# Designing a nanobody against an Actinomadura carrier domain

The target is a carrier domain-containing protein from Actinomadura.

Target sequence: MKLFRGRDTRGRVLSLLAKSQPGLSASGLRGDQRLQEDLGLDSLSVVAVAVRLHEELGVDLAALAERAPSVVTVDDLVKTVESLTDGAE

Starting nanobody, numbered sequentially along the chain: QVQLVESGGGLVQAGGSLRLSCAASGSVSLIVEPGWYRQAPGKERELVAAIDFFFRTKYADSVKGRFTISRDNAKNTVYLQMNSLKPEDTAVYYCNFDLLFRGGGRFEFYSYWGKGTPVTVSS

The two are predicted to dock like this:
Amino acid sequence: MKLFRGRDTRGRVLSLLAKSQPGLSASGLRGDQRLQEDLGLDSLSVVAVAVRLHEELGVDLAALAERAPSVVTVDDLVKTVESLTDGAE
Amino acid sequence: QVQLVESGGGLVQAGGSLRLSCAASGSVSLIVEPGWYRQAPGKERELVAAIDFFFRTKYADSVKGRFTISRDNAKNTVYLQMNSLKPEDTAVYYCNFDLLFRGGGRFEFYSYWGKGTPVTVSS
């Protein structure tokens, strides 16, 4: 718990993605899956995940919205969240 | 308690241009998936343009290449730039917003329609 930088951000993002759609599980998600085309997430579903990321990880909603066009895959989302929660940048 | 304020309509000659605006007022956290629709007298309301959270756009075939939808999230405003207007574009134009609100410590989603702004294109 005292290794904030070492927290499993990927695992938390995957867990929140899995909760956003019936039939998804965190263990079944792969980084190369596309959020819209492969996982079937629409804008409302992605925004709901973004709200949860804001509530649990402190991710800035406006910053996520600005980066949304470049967030295509699961890994894109994870890297974006890591960037927005990493104070080293 | 959200109000959608449309502006920019009016009378224009064929070949002219108009820019429609639709601004959400009130305690709006984020515009999620806004769009513009139109309805001519005696016809069904049809989708003209939409822009999603990923900034991907969709257009009716009749307006592709002439109309451009855009969004300004900082102002909670959506625009429709209408170029090379034709008499067939004459209609009342409506905006529709899916909005995210923060109320009582929770985020909620609501869908709203504007009152409509008339556009008349004369030959």

All structures and binding outcomes here are computed predictions, and none has been measured in an experiment.

## The CDR2 and CDR3 loops

The first design makes F55Y/F107L/F109I, replacing phenylalanines that have no assignable contacts because the starting nanobody cannot be placed reliably on the target. Predicted affinity falls. The variant has no dependable pose either, so contacts cannot explain the result, and the start remains the parent sequence.

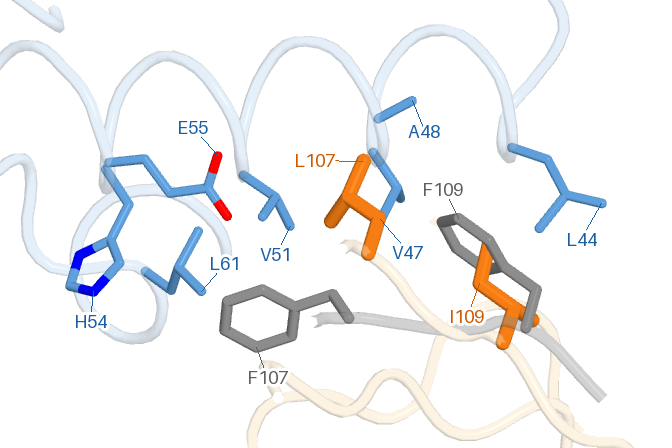
F107L/F109I near target Val47, Val51 and Glu55, with old side chains in gray, new ones in orange and target residues in blue. Here and below, any dashes link polar atoms that lie close in one sampled model; some don't hold up in repeat predictions, and the text doesn't count them.

From the same unplaced start comes D52N/F53Y/R102L/F107R. Predicted affinity rises, and this becomes the parent sequence. In CDR2, Asn52 hydrogen-bonds to target Gln36 and Ser43, while Tyr53 lies against target Ala50, Leu64 and Ala65 and hydrogen-bonds to the backbone of Leu61 and Ala65. In CDR3, Leu102 meets target His54 and Leu61, and Arg107 touches target Val51 and forms a salt bridge with Glu55. These polar contacts may orient the nonpolar ones, though no mutation can be credited alone.

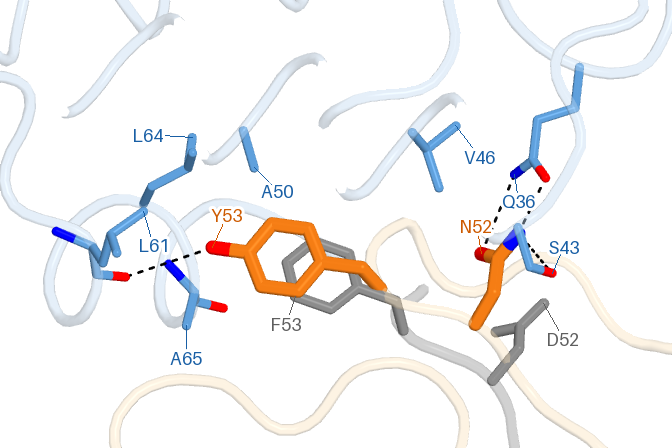
D52N/F53Y with target Gln36, Ser43, Ala50, Leu61 and Ala65.

F54L changes a binder ring that rests on target Leu35, Val46, Ala68 and Val71. The mutation is expected to hurt and is dropped. No reliable pose remains, perhaps because the smaller leucine covers too little of this nonpolar patch to hold this particular parent in place.

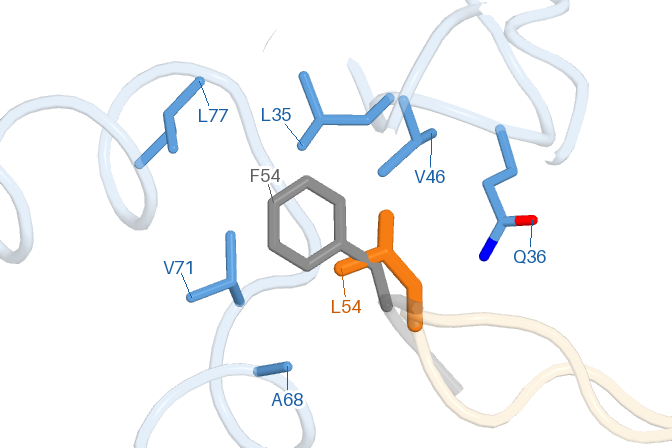
F54L with target Leu35, Val46, Ala68 and Val71.

In P34A/R56W/G103R, only binder Arg56 starts with steady contacts, leaning on target Gln36 and pairing with Glu37. Predicted affinity rises sharply, and all three mutations are carried forward. Trp56 gives up the salt bridge and spreads over target Leu35, Gln36, Leu41 and Val46. Burying this largely nonpolar surface plausibly helps, although binder Ala34 and Arg103, which make no steady contact, could influence loop shape.

CDR1 also engages, with Leu30 reaching target Leu61, and Val32 and Glu33 reaching target Ser43. The hydrogen bonds to target Gln36 and Ala65 disappear, and binder Phe55 eases away from target Ala68.

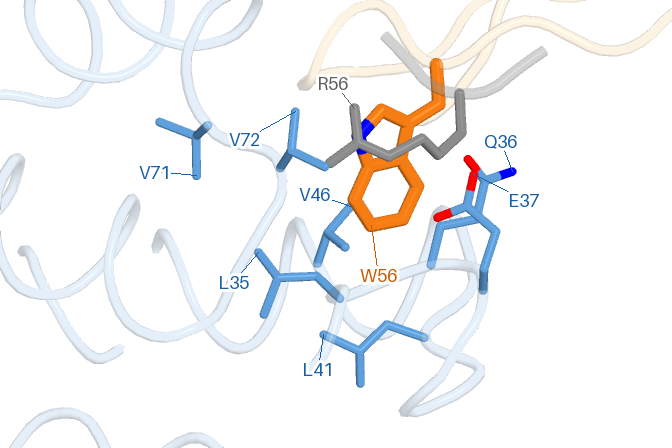
R56W with target Leu35, Gln36, Glu37, Leu41 and Val46.

## Around the target helix bearing Val46 and Val47

Next is Y53K/F54K/F55M. Binder Tyr53 contacts target Val47, Ala50, Leu64, Ala65 and the Leu61 backbone, Phe54 covers target Val46, Leu64 and Ala68, and Phe55 only grazes target Ala65, Ala68 and Pro69. Predicted affinity falls steeply, so the parent sequence stays. The variant cannot be placed with confidence, probably because charged lysines are costly to bury against nonpolar side chains.

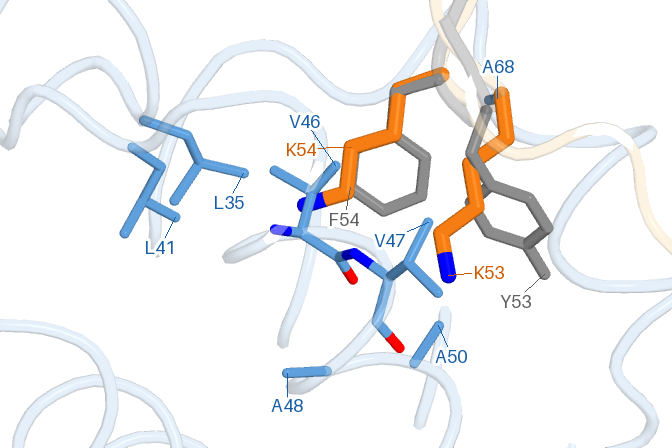
Y53K/F54K laid onto the parent's pose, near target Val46, Val47, Ala50 and Ala68.

N52L/Y53R/F55G/L100S alters Tyr53 and Phe55 again, along with Asn52, which hydrogen-bonds to target Ser43, and Leu100, which touches target Val47. The set is expected to hurt badly and is discarded. No convincing pose emerges. A likely cause is mismatched polarity, since leucine cannot keep the hydrogen bond, while arginine and serine would face nonpolar surface.

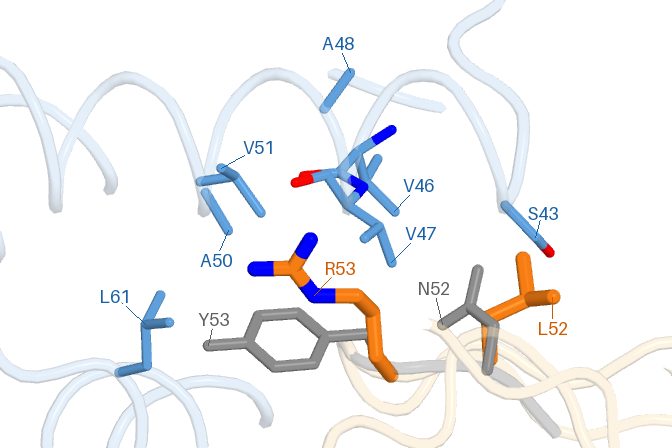
N52L/Y53R laid onto the parent's pose, near target Ser43, Val47, Ala50 and Leu61.

E33L/F55W/L100I replaces binder Glu33, another hydrogen-bond partner of target Ser43, together with the loosely engaged Phe55 and the Leu100 beside target Val47. Predicted affinity falls, leaving the parent unchanged. Trp55 settles on target Pro69 and Phe54 reaches target Leu77, but Leu33 and Ile100 merely brush the target. The added contacts apparently do not repay the lost hydrogen bond and looser fit.

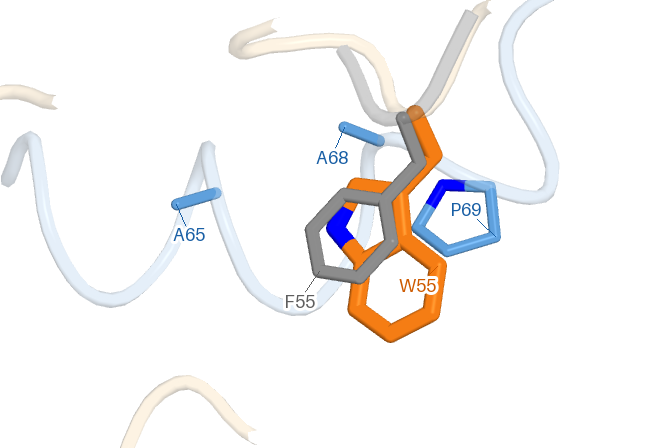
F55W with target Ala65, Ala68 and Pro69.

V32L/Y53I/F54L swaps the binder rings beside target Leu64 for aliphatic chains and enlarges Val32, which sits against target Ser43, Leu44 and Val47. A large fall in predicted affinity rules it out. Leu32 keeps only target Val47, Ile53 only target Ala65, and Leu54 target Val46 and Ala68. Binder Glu33, Asn52 and Leu100 lose packing too, suggesting that nonpolar character is not enough without a matching shape.

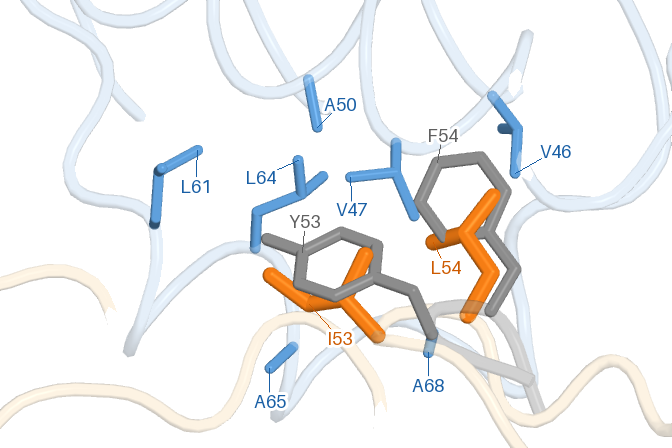
Y53I/F54L with target Val46, Ala50, Leu64, Ala65 and Ala68.

V32T/F54L/W56F revisits binder Val32 and Phe54 and shrinks Trp56, which covers target Leu35, Gln36, Leu41 and Val46. Predicted affinity drops far below the parent's, and nothing is kept. Phe56 retains those partners, but Thr32 loses target Ser43 and Leu44, and Leu54 loses target Leu64. Despite some gains nearby, Tyr53 and Leu100 leave target Val47, and Leu102 leaves target Val51. The combined changes may loosen the whole fit.

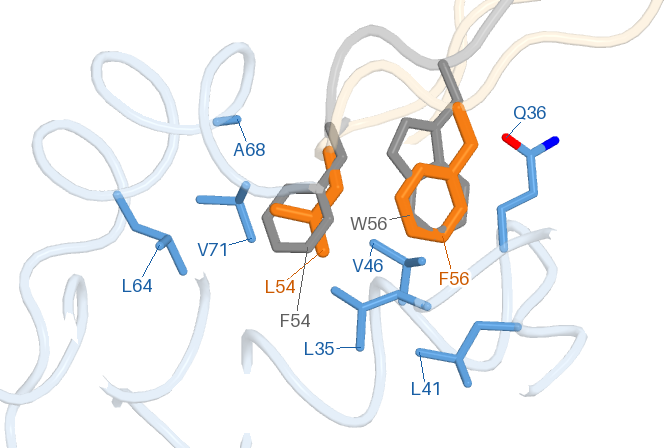
F54L/W56F with target Leu35, Leu41, Val46, Leu64 and Ala68.

I31N/N52D/Y53L/F55N changes two lightly engaged binder residues, Ile31 near target Val47 and Phe55, plus those that hydrogen-bond to target Ser43 and Leu61. It is expected to hurt greatly and is set aside. Without a trustworthy pose, the loss of tyrosine's ring and hydroxyl is only a plausible cause.

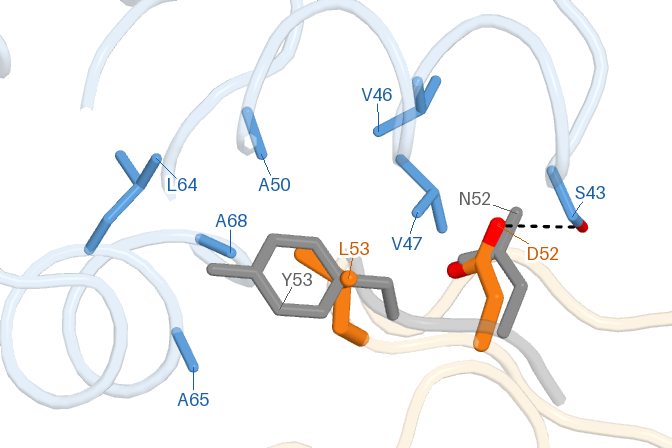
N52D/Y53L with target Ser43, Val47, Ala50 and Leu64.

With N52L/F54I/L100I, the contacts in play are Asn52 with target Ser43, Phe54 with target Val46, Leu64 and Ala68, and Leu100 with target Val47. Predicted affinity falls heavily, and the parent stands. The nanobody has no settled position even with Tyr53 intact, which suggests that the tyrosine needs support from the surrounding contacts.

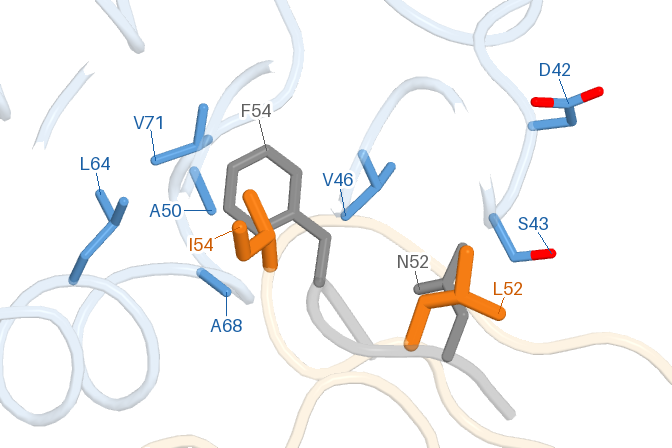
N52L/F54I with target Ser43, Val46, Leu64 and Ala68.

## Along the target from Leu61 to Pro69

F55S alone removes the binder ring that skims target Ala65, Ala68 and Pro69. Predicted affinity rises, and Ser55 joins the parent sequence. It only brushes target Pro69, and Leu100 loses its contact with target Val47, so the contacts do not explain the gain. A small polar residue may simply suit this edge position better than a poorly buried ring.

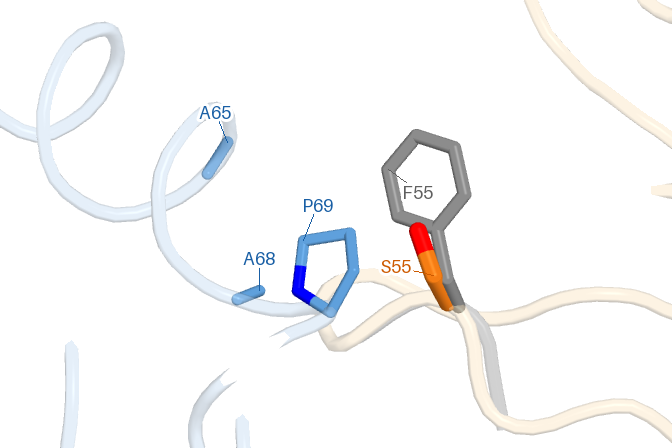
F55S with target Ala65, Ala68 and Pro69.

N52D/Y53F/L102R/R107Y changes the binder's partners for target Ser43, the Leu61 backbone, Val51 and Glu55, respectively. These mutations are expected to hurt substantially and are not retained. Asp52 still bonds to target Ser43, and the CDR3 positions trade roles, with Arg102 pairing with target Glu55 and Tyr107 touching target Val51. Phe53 keeps the ring contacts but loses the backbone hydrogen bond. That loss may matter, though the altered charges could also contribute.

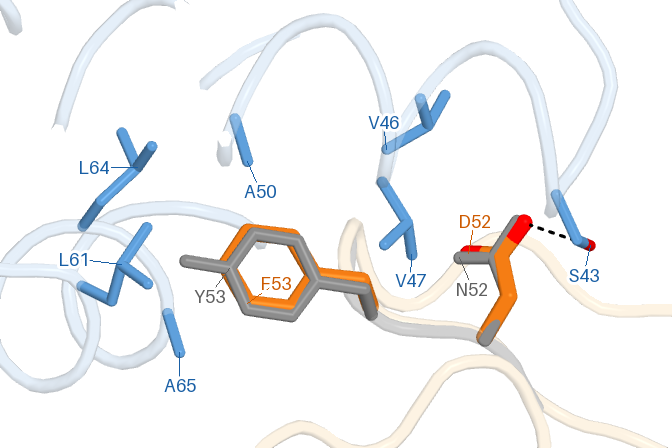
N52D/Y53F with target Ser43, Ala50, Leu61 and Leu64.

In L30E/E33G/L102R, the outgoing leucines touch target Leu61 and Val51, and Glu33 hydrogen-bonds to target Ser43. Predicted affinity falls by a wide margin, and the parent is kept. The pose becomes uncertain, possibly because charges now face nonpolar residues and glycine has no side chain to offer the serine.

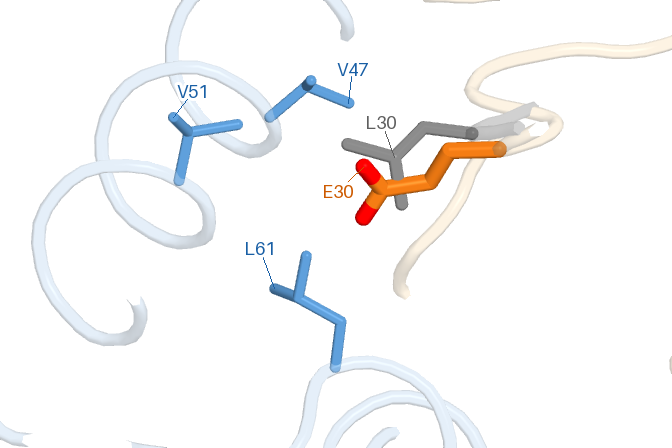
L30E laid onto the parent's pose, near target Val47, Val51 and Leu61.

Y53R isolates the binder tyrosine, now nestled among target Val46, Val47, Ala50, Leu64 and Ala65 and bonded to the Leu61 backbone. It is expected to hurt severely, so Tyr53 stays. No reliable pose survives. Arginine can donate hydrogen bonds, but its charged, flexible chain is probably a poor substitute for a ring in this nonpolar site.

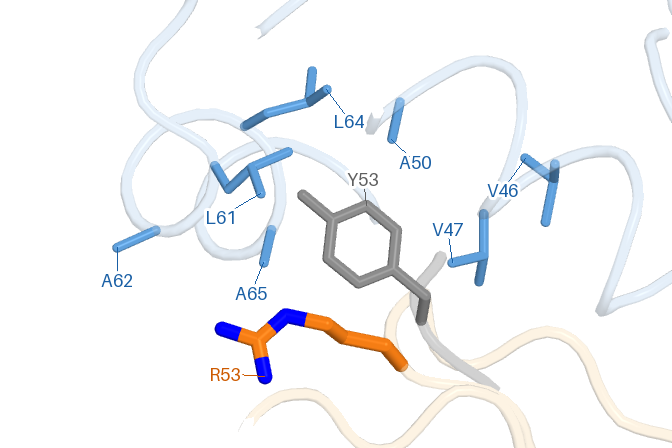
Y53R with target Val46, Val47, Ala50, Leu61 and Leu64.

## CDR1 and the patch around target Leu35

V28I/S29G/F54L changes two CDR1 residues with no steady contacts, along with Phe54, which now touches target Leu35, Val46, Leu64, Ala68 and Val71. Predicted affinity rises, making this the parent sequence. Ile28 and Gly29 still make no steady contact, and Leu54 keeps only target Val46 and Ala68, so contacts do not account for the improvement. Since F54L alone lowers predicted affinity in an earlier parent, its effect may depend on its surroundings, or a change in CDR1 shape may outweigh its cost.

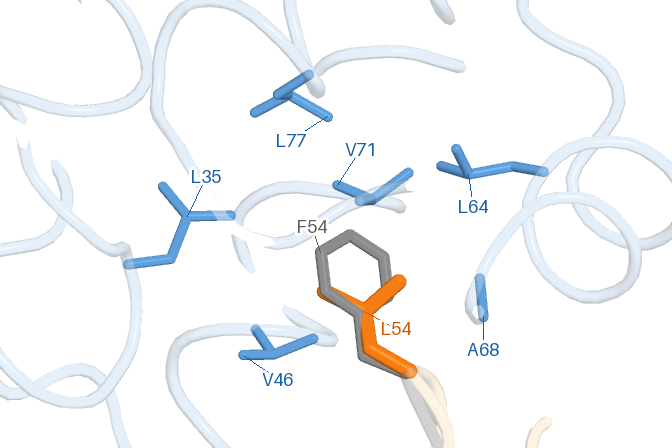
F54L with target Leu35, Val46, Leu64, Ala68 and Val71.

L30N/S55T/W56Y/R107I spans all three loops. Leu30 rests on target Leu61, Ser55 grazes target Ala68, Trp56 covers the patch around target Leu35, and Arg107 pairs with target Glu55 while lying near the like-charged target Arg52. Predicted affinity falls sharply, and the set is dropped. The variant has no dependable pose. Reduced nonpolar coverage and the missing salt bridge probably outweigh any relief from charge repulsion.

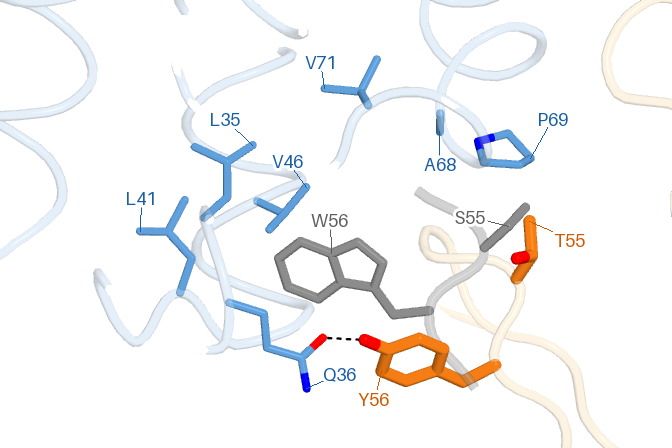
S55T/W56Y with target Leu35, Gln36, Leu41, Val46 and Ala68.

## The whole interface

The best design overall is the one produced by V28I/S29G/F54L. Relative to the start it carries V28I/S29G/P34A/D52N/F53Y/F54L/F55S/R56W/R102L/G103R/F107R, with far higher predicted affinity and a confidently modelled interface.

Final sequence: QVQLVESGGGLVQAGGSLRLSCAASGSIGLIVEAGWYRQAPGKERELVAAINYLSWTKYADSVKGRFTISRDNAKNTVYLQMNSLKPEDTAVYYCNFDLLFLRGGRREFYSYWGKGTPVTVSS

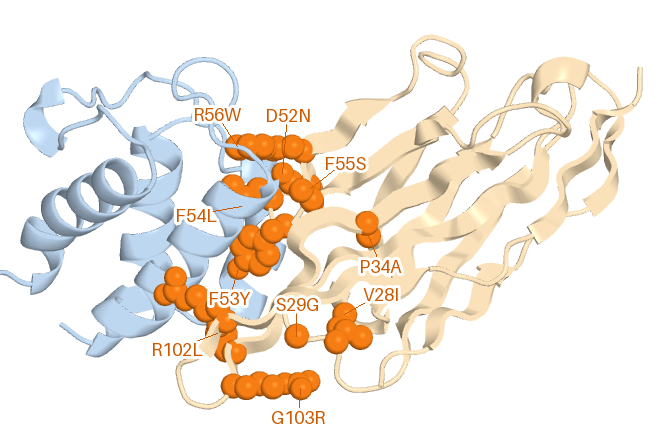
The final complex, with the target in pale blue, the binder in pale orange and side chains that differ from the start as orange spheres.

The predictions favor a binder whose CDR2 covers the target's nonpolar surface. The clearest preference is tyrosine at position 53, with its ring between the target helices and a hydrogen bond to the target's Leu61 backbone. Beside it, they favor tryptophan at 56 over target Leu35, Leu41 and Val46, phenylalanine or, in some backgrounds, leucine at 54, and a small serine at 55.

The supporting positions are less certain, because none is mutated alone. Binder Leu30 covers target Leu61, Val32 and Leu100 cover target Val47, and Leu102 covers target Val51. Among the polar residues, Glu33 and Asn52 hydrogen-bond to target Ser43, framework Asn73 bonds to target Glu66, and Arg107 pairs with target Glu55.

The predictions disfavor designs that put charge on the nonpolar contacts, above all at binder position 53, as well as combinations that remove the hydrogen bonds to target Ser43 or shrink the aromatic side chains at binder positions 53 and 56.